The target is a STAS/SEC14 domain-containing protein.

Target sequence: MERIGDIGVFRLEGESRLEPAVKRVAEAIHDARELGLRKLMVVTSGLTGLGPLTVADRLGMVREWAEATQGRLVMAMVTHPDLIDPERFGVVAAASFGLHGNVFTSEAPALDWLGEQP

Starting nanobody (VHH), numbered sequentially along the chain: QVQLVESGGGLVQPRGSLRLSCAASGFIDRFAAVSWYRQAPGKEREMVSTILIKAGSTNYSDSVKGRFTISRDNAKNTVYLHMNSLKPEDTAVYYCNARSIDSDPWGQGTQVTVSS

Modelled complex:
């Protein structure tokens, strides 16, 4: 796994459907935990083919990722603006499942935010 | 496992109102989210509305925004769907689903029929 200091970095690029992409992020979460990392940046701005995400999609993926972290990992997602819920429902939903996370459109602010986390 | 029971469905005239209830057999606040889905004959089941139990945040599909309101009463372990300005297109079986990290029970459904 790529690392920037104590932060794991996982990049996912290319055309993908949602379900395989969600599973690959869950695998990266498991890998980060096995390495003893507490912070993960996931970069999906290179993904295509996902289409618009529904509320049901967002709930399903944050539940799966929350389960994978088991409350032991802080996660920043760097993704397309078009995939970010304007009302930030996904971030609030993630917290409701016990996933401490945030979403960004570029890597620098994501790394800054992760650096501020305990 | 917590059981969910929907009630409040029935036959209603257009522009009418109904209140659906989703009663949990245990504490509703153990769940992160409770959602209402609906399924019309020959169509896929679709999410109508969601409430995040702890935060109180809500979300609605475009087809029901401004007409439907989801709410919770934690003391009664119940989530409601207040449906106003009903249309024949709202005719469906309505299902309640609750989600936690390790559990996602469904109710059996309640029929809503809006006459044309």

All structures and binding effects here are computed, not measured.

## Round 1: A32, S100, D104

Checked in silico, A32→V, S100→T and D104→T look like a large downgrade. In the starting design, our first reference, binder A32 sits against target S96 and F97, while the S100 backbone hydrogen-bonds to target R63 and D104 forms a salt bridge with it. The variant cannot be placed reliably. Losing the charge at 104 is a plausible cause, as is crowding at 32.

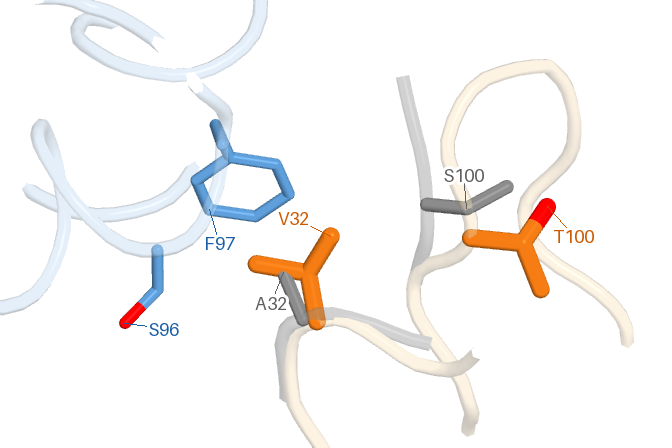
A32→V and S100→T overlaid on the reference pose, with old side chains gray, new ones orange, and target S96 and F97 blue. Only one of the repeated predictions is pictured each time, with dashes for its possible hydrogen bonds; the text goes by what most predictions agree on, which may be fewer bonds.

## Round 2: S103, D104

The S103→T, D104→W variant is predicted to bind far less tightly than the reference, and it has no dependable pose. Binder S103 only grazes target R63, so suspicion falls on position 104, where a bulky, neutral tryptophan cannot keep the salt bridge to that arginine.

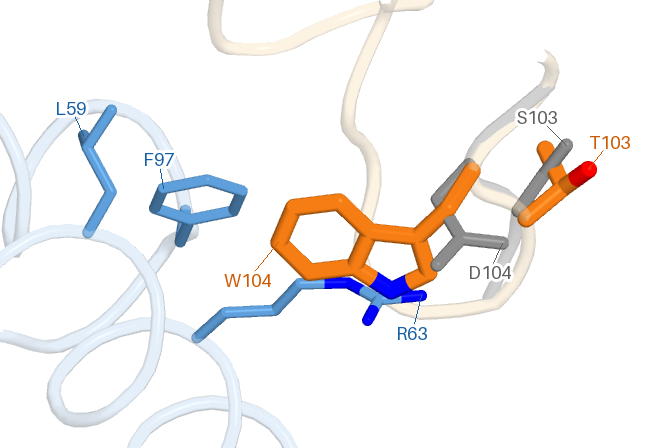
D104→W and S103→T overlaid on the reference pose, near target L59, R63 and F97.

## Round 3: A55, R99, S100

With A55→S, R99→Y and S100→T in place, predicted binding is about the same, so the reference stays. Binder position 99 trades target F97 for L59, which also gains binder A33 but loses M47 and T50. T100 keeps the hydrogen bond to target R63, which needs only the backbone. That makes S100→T a less likely culprit in round 1.

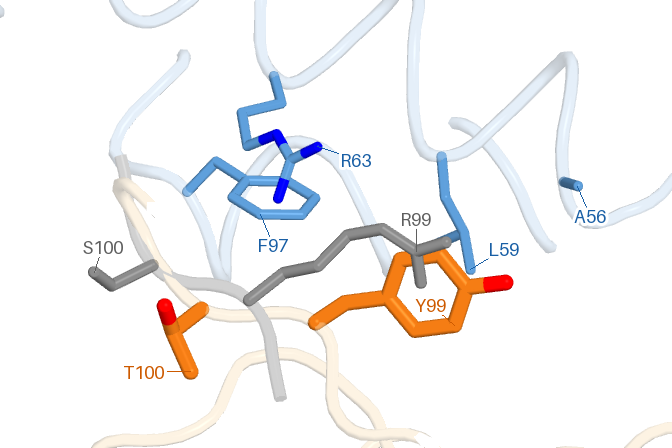
R99→Y and S100→T with target A56, L59, R63 and F97.

## Round 4: A32, T50, R99

In silico, A32→F, T50→N and R99→D come out as a major step down, with no trustworthy complex. In the reference, binder A32 and R99 rest on target F97, and T50 on target L59 and F89. Phenylalanine may not fit where alanine does, and asparagine and aspartate may suit these greasy surfaces poorly.

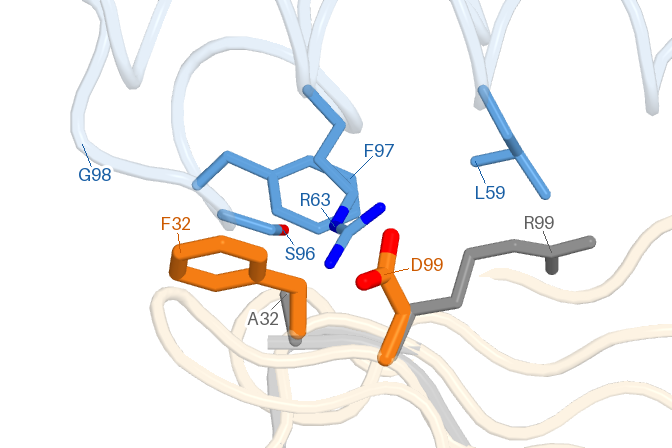
A32→F and R99→D overlaid on the reference pose, near target R63, S96 and F97.

## Round 5: I28, R30, A55

The I28→L, R30→S, A55→S variant is expected to bind much less tightly, and its placement is uncertain. The contacts don't explain this. Binder I28 and R30 have no steady partner on the target, and A55→S, at the fringe near target V92, is tolerated in round 3.

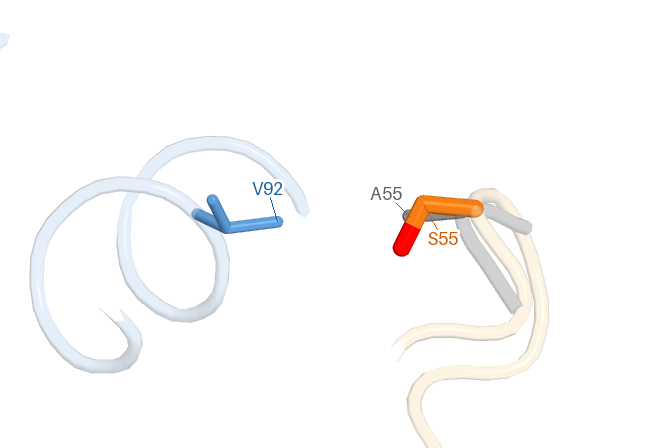
A55→S overlaid on the reference pose, beside target V92.

## Round 6: N59, S100, I101

With N59→Y, S100→G and I101→R, modelled binding roughly matches the reference, which is kept. Binder Y59 still lies on target V55 and F89, and even glycine at 100 retains the backbone bond to target R63. R101 gives up isoleucine's packing on target A66 and E67 for a hydrogen bond to the target F97 backbone, so gains and losses may cancel.

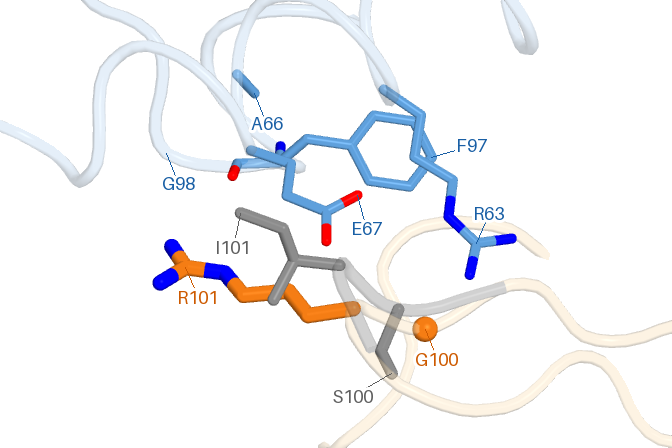
I101→R and S100→G with target R63, A66, E67 and F97.

## Round 7: K54, R99

Checked computationally, K54→F and R99→E look like an upgrade. Binder E99 keeps the contact with target F97 and adds a salt bridge to target R63. Replacing a positive charge near that arginine with a negative one is the likeliest reason. Position 54 makes no steady contact before or after, though a contribution can't be excluded. Both mutations enter the new reference.

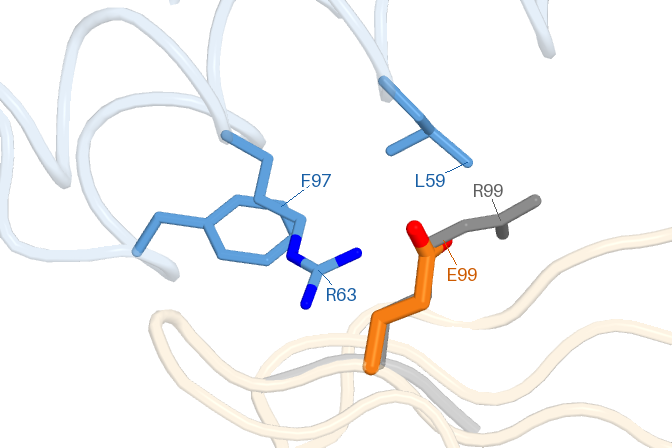
R99→E with target L59, R63 and F97.

## Round 8: A32, L52, D102

Taken together, A32→T, L52→M and D102→S are predicted to weaken binding sharply, leaving no reliable pose. Binder L52 normally nestles against target F89, V92 and A93, a hydrophobic patch that flexible methionine may fill less well. Position 32 also grows again, and an acid at the edge of target R63 disappears.

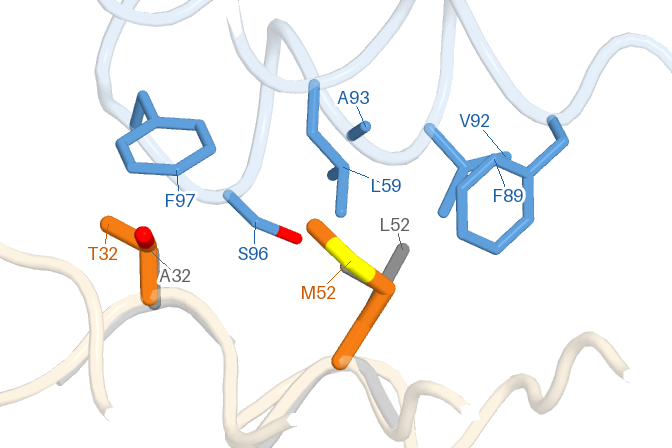
L52→M and A32→T overlaid on the reference pose, near target F89, V92, A93 and F97.

## Round 9: S35, L52, S103

With S35→R, L52→M and S103→Y in place, computed binding is far weaker and the complex is poorly defined. L52→M is shared with the previous round, which casts doubt on it without isolating it. The binder's small serines, skimming target L59 and R63, also give way to large residues that may not fit.

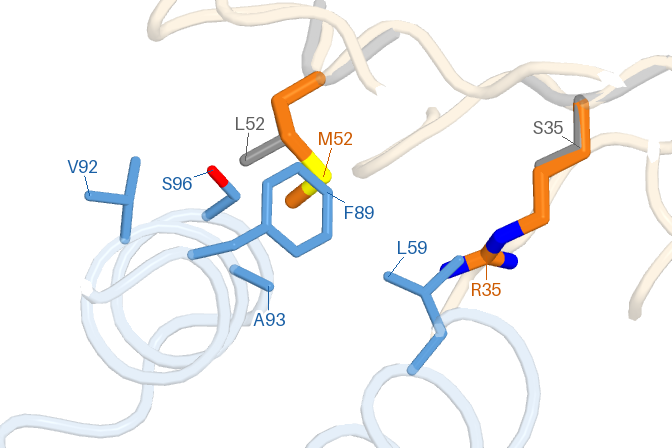
L52→M and S35→R overlaid on the reference pose, near target L59, F89, V92 and A93.

## Round 10: T50, S57, S100

Modelling T50→I, S57→W and S100→W points to a large downgrade. Binder W57 reaches target F89, and W100 reaches target F97 while keeping its backbone bond. However, I50 holds only target L59, losing threonine's contacts with V55 and F89, and binder N59 also leaves F89. The added aromatic packing apparently cannot make up for disturbing this patch.

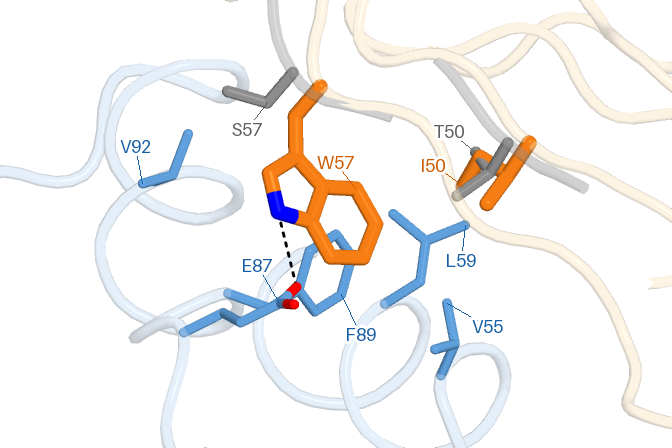
T50→I and S57→W with target V55, L59, F89 and V92.

## Round 11: A55, E99, I101

The A55→D, E99→L, I101→P variant is predicted to bind far more loosely, with no credible placement. Leucine cannot form binder E99's salt bridge to target R63. Proline restricts the backbone and may bend CDR3 where I101 meets target A66 and E67.

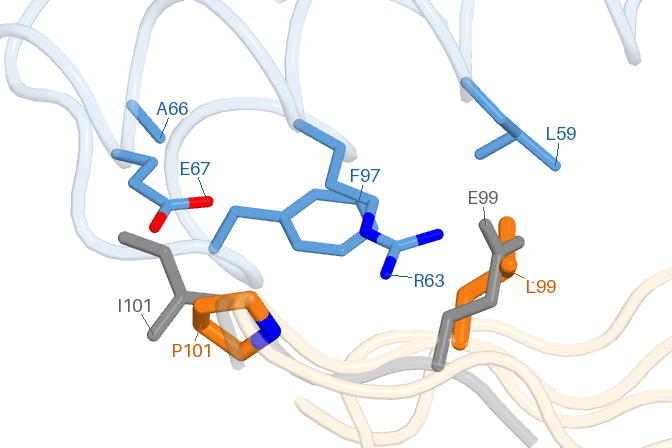
E99→L and I101→P with target R63, A66, E67 and F97.

## Round 12: E99, I101, S103

With E99→F, I101→L and S103→G, expected binding is much weaker. Binder F99 exchanges the salt bridge for packing across target L59, G60, R63 and F97, while L101 lies on target R63, E67 and F97. Meanwhile, binder A32 loses target S96 and binder M47 loses target A56. The rigid ring may nudge the rest of the interface out of place.

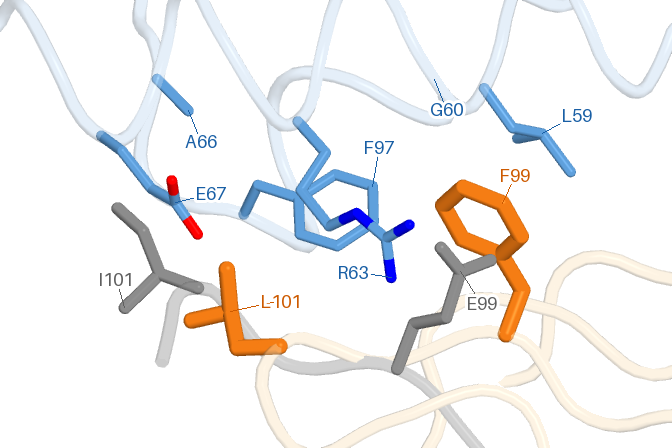
E99→F and I101→L with target L59, G60, R63, E67 and F97.

## Round 13: A32, A55, E99

In silico, A32→G, A55→S and E99→M look like an upgrade, and all three join the reference. Binder M99 drops the salt bridge but lies along target L59, R63 and F97, so an acid is not essential here. G32 eases off target S96 and F97, while binder F54 now meets that serine and I101 that phenylalanine. S55 stays peripheral. A flexible methionine and extra room at 32 may let the loops settle, but neither is tested alone.

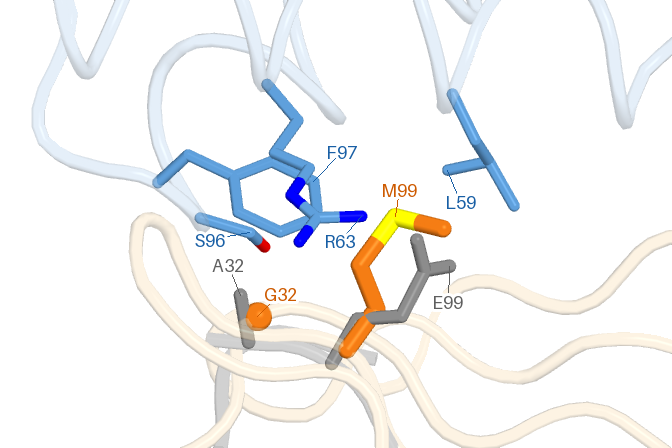
E99→M and A32→G with target L59, R63, S96 and F97.

## Round 14: S35, S57, S100

The S35→G, S57→F, S100→Q variant is computed to bind far less tightly, and no clear pose emerges. In the reference, binder S35 and S57 only brush target L59 and V92, respectively, and S100 binds through its backbone, so the contacts explain little. As in round 10, a large aromatic at 57 could be getting in the way.

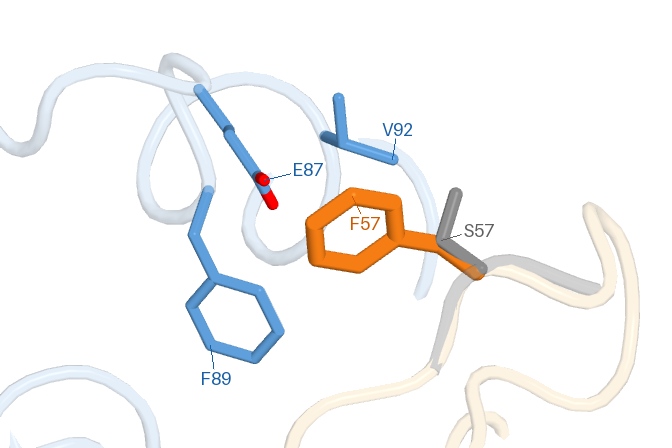
S57→F overlaid on the reference pose, near target E87, F89 and V92.

## Round 15: I28, D29

With I28→L and D29→S in place, predicted binding is essentially unchanged, and neither is kept. These binder positions have no steady target contact in either form. Since I28→L is tolerated here and A55→S elsewhere, R30→S becomes the main suspect for round 5, perhaps through an effect on the shape of CDR1.

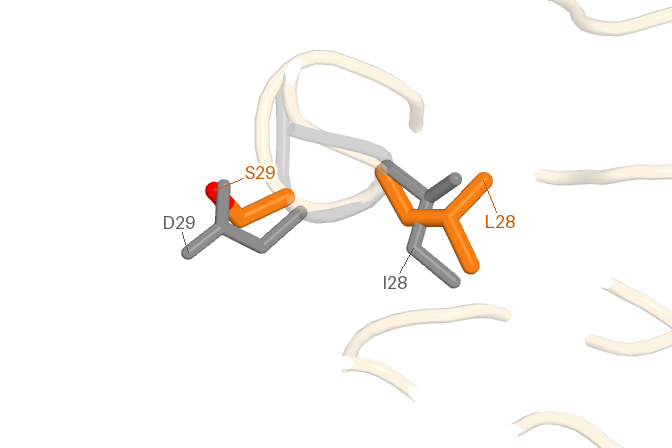
I28→L and D29→S, with no target residue close enough to draw.

## Round 16: S55, S100, I101

Checked in silico, S55→D, S100→Y and I101→P look like a downgrade. Binder Y100 preserves the backbone bond to target R63, but P101 loses isoleucine's packing on target E67 and F97. That loss may outweigh the new backbone hydrogen bonds from binder F54 to target S96 and from binder S103 to target R63. The charge at 55 could also contribute.

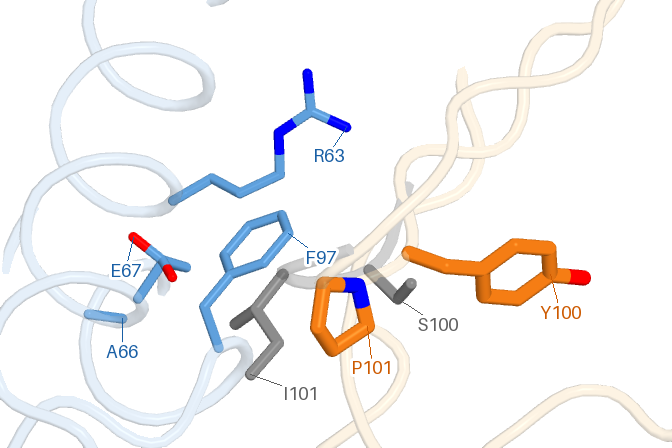
I101→P and S100→Y with target R63, A66, E67 and F97.

## Round 17: L52, S100

The L52→F, S100→N variant is predicted to bind much less tightly and cannot be positioned with confidence. Binder position 100 accepts threonine and glycine in earlier rounds, so L52→F is the likelier cause. Its ring may be too large for leucine's seat on target F89, V92 and A93.

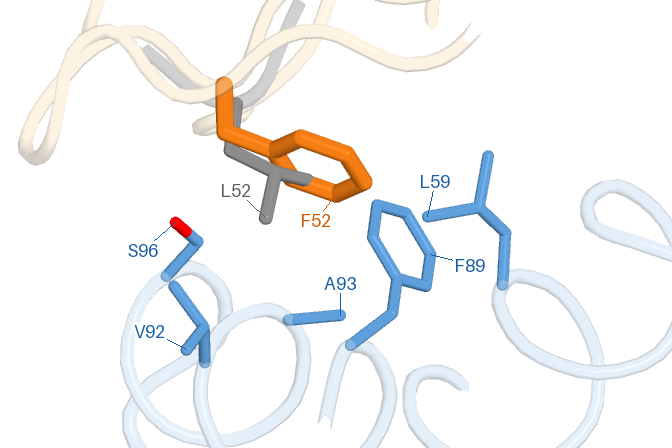
L52→F overlaid on the reference pose, near target F89, V92 and A93.

## Round 18: M99, I101

With M99→Y and I101→F, modelled binding is far weaker, and the new contacts are too uncertain to read. Binder M99 and I101 both lean on target F97, where a pair of rings may crowd each other. Tyrosine at 99 is tolerated in round 3, but with different neighbors and compared with arginine.

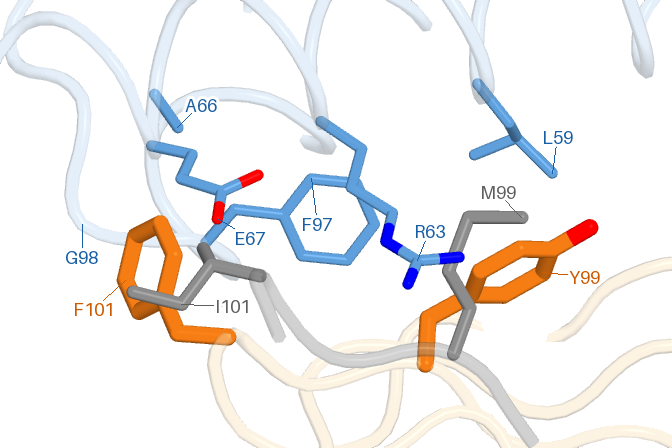
I101→F and M99→Y with target L59, R63, E67 and F97.

## Round 19: A33, T50, N59

Computationally, A33→Y, T50→W and N59→L look like a severe downgrade, with no convincing pose. In the reference, binder A33 and T50 share target L59, T50 also touches target F89, and binder N59 meets target V55. Big aromatics at 33 and 50 probably overfill a space that small residues already span.

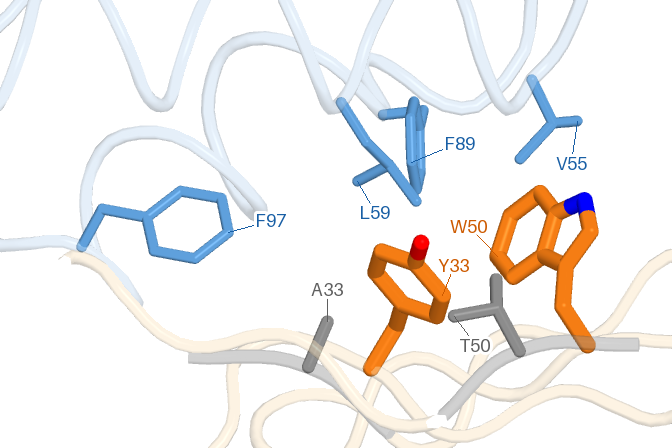
T50→W and A33→Y with target V55, L59, F89 and F97.

## What the predictions favor

The best design is the round 13 variant, predicted to bind far better than the start. It carries A32→G, K54→F, A55→S and R99→M.

Final sequence: QVQLVESGGGLVQPRGSLRLSCAASGFIDRFGAVSWYRQAPGKEREMVSTILIFSGSTNYSDSVKGRFTISRDNAKNTVYLHMNSLKPEDTAVYYCNAMSIDSDPWGQGTQVTVSS

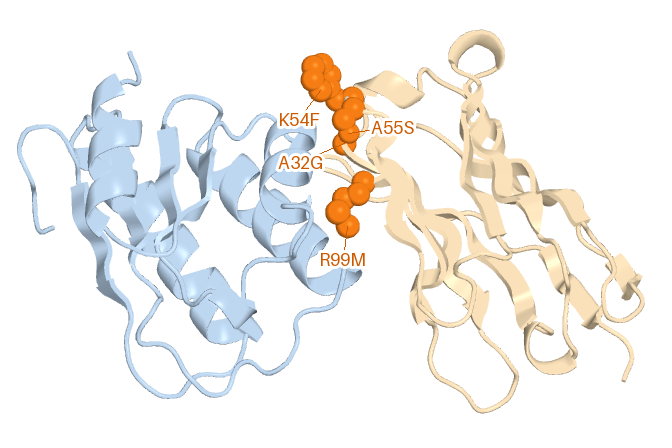
The final complex, with the target pale blue, the binder pale orange and side chains that differ from the start as orange spheres.

The predictions favor covering the target's hydrophobic helical surface with modestly sized side chains. Binder A33, M47, T50 and N59 cover target V55, A56, L59 and F89 between them, and leucine at 52 fits target F89, V92 and A93. A tiny residue at 32 appears to suit the space beside target S96 and F97, with binder F54 resting on that serine.

Around target R63, the favored CDR3 has an acid at 104 for the salt bridge and a backbone at 100 placed to hydrogen-bond. Position 99 does best with glutamate pairing with the arginine or, in the best design, methionine packing along it. Isoleucine at 101 reaches target E67 and F97.

The predictions argue against enlarging binder positions 32, 33, 50 or 57, replacing L52 or D104, putting proline at 101 and, more tentatively, removing R30. All of these come from combined mutations, so each warning about a single position is an inference.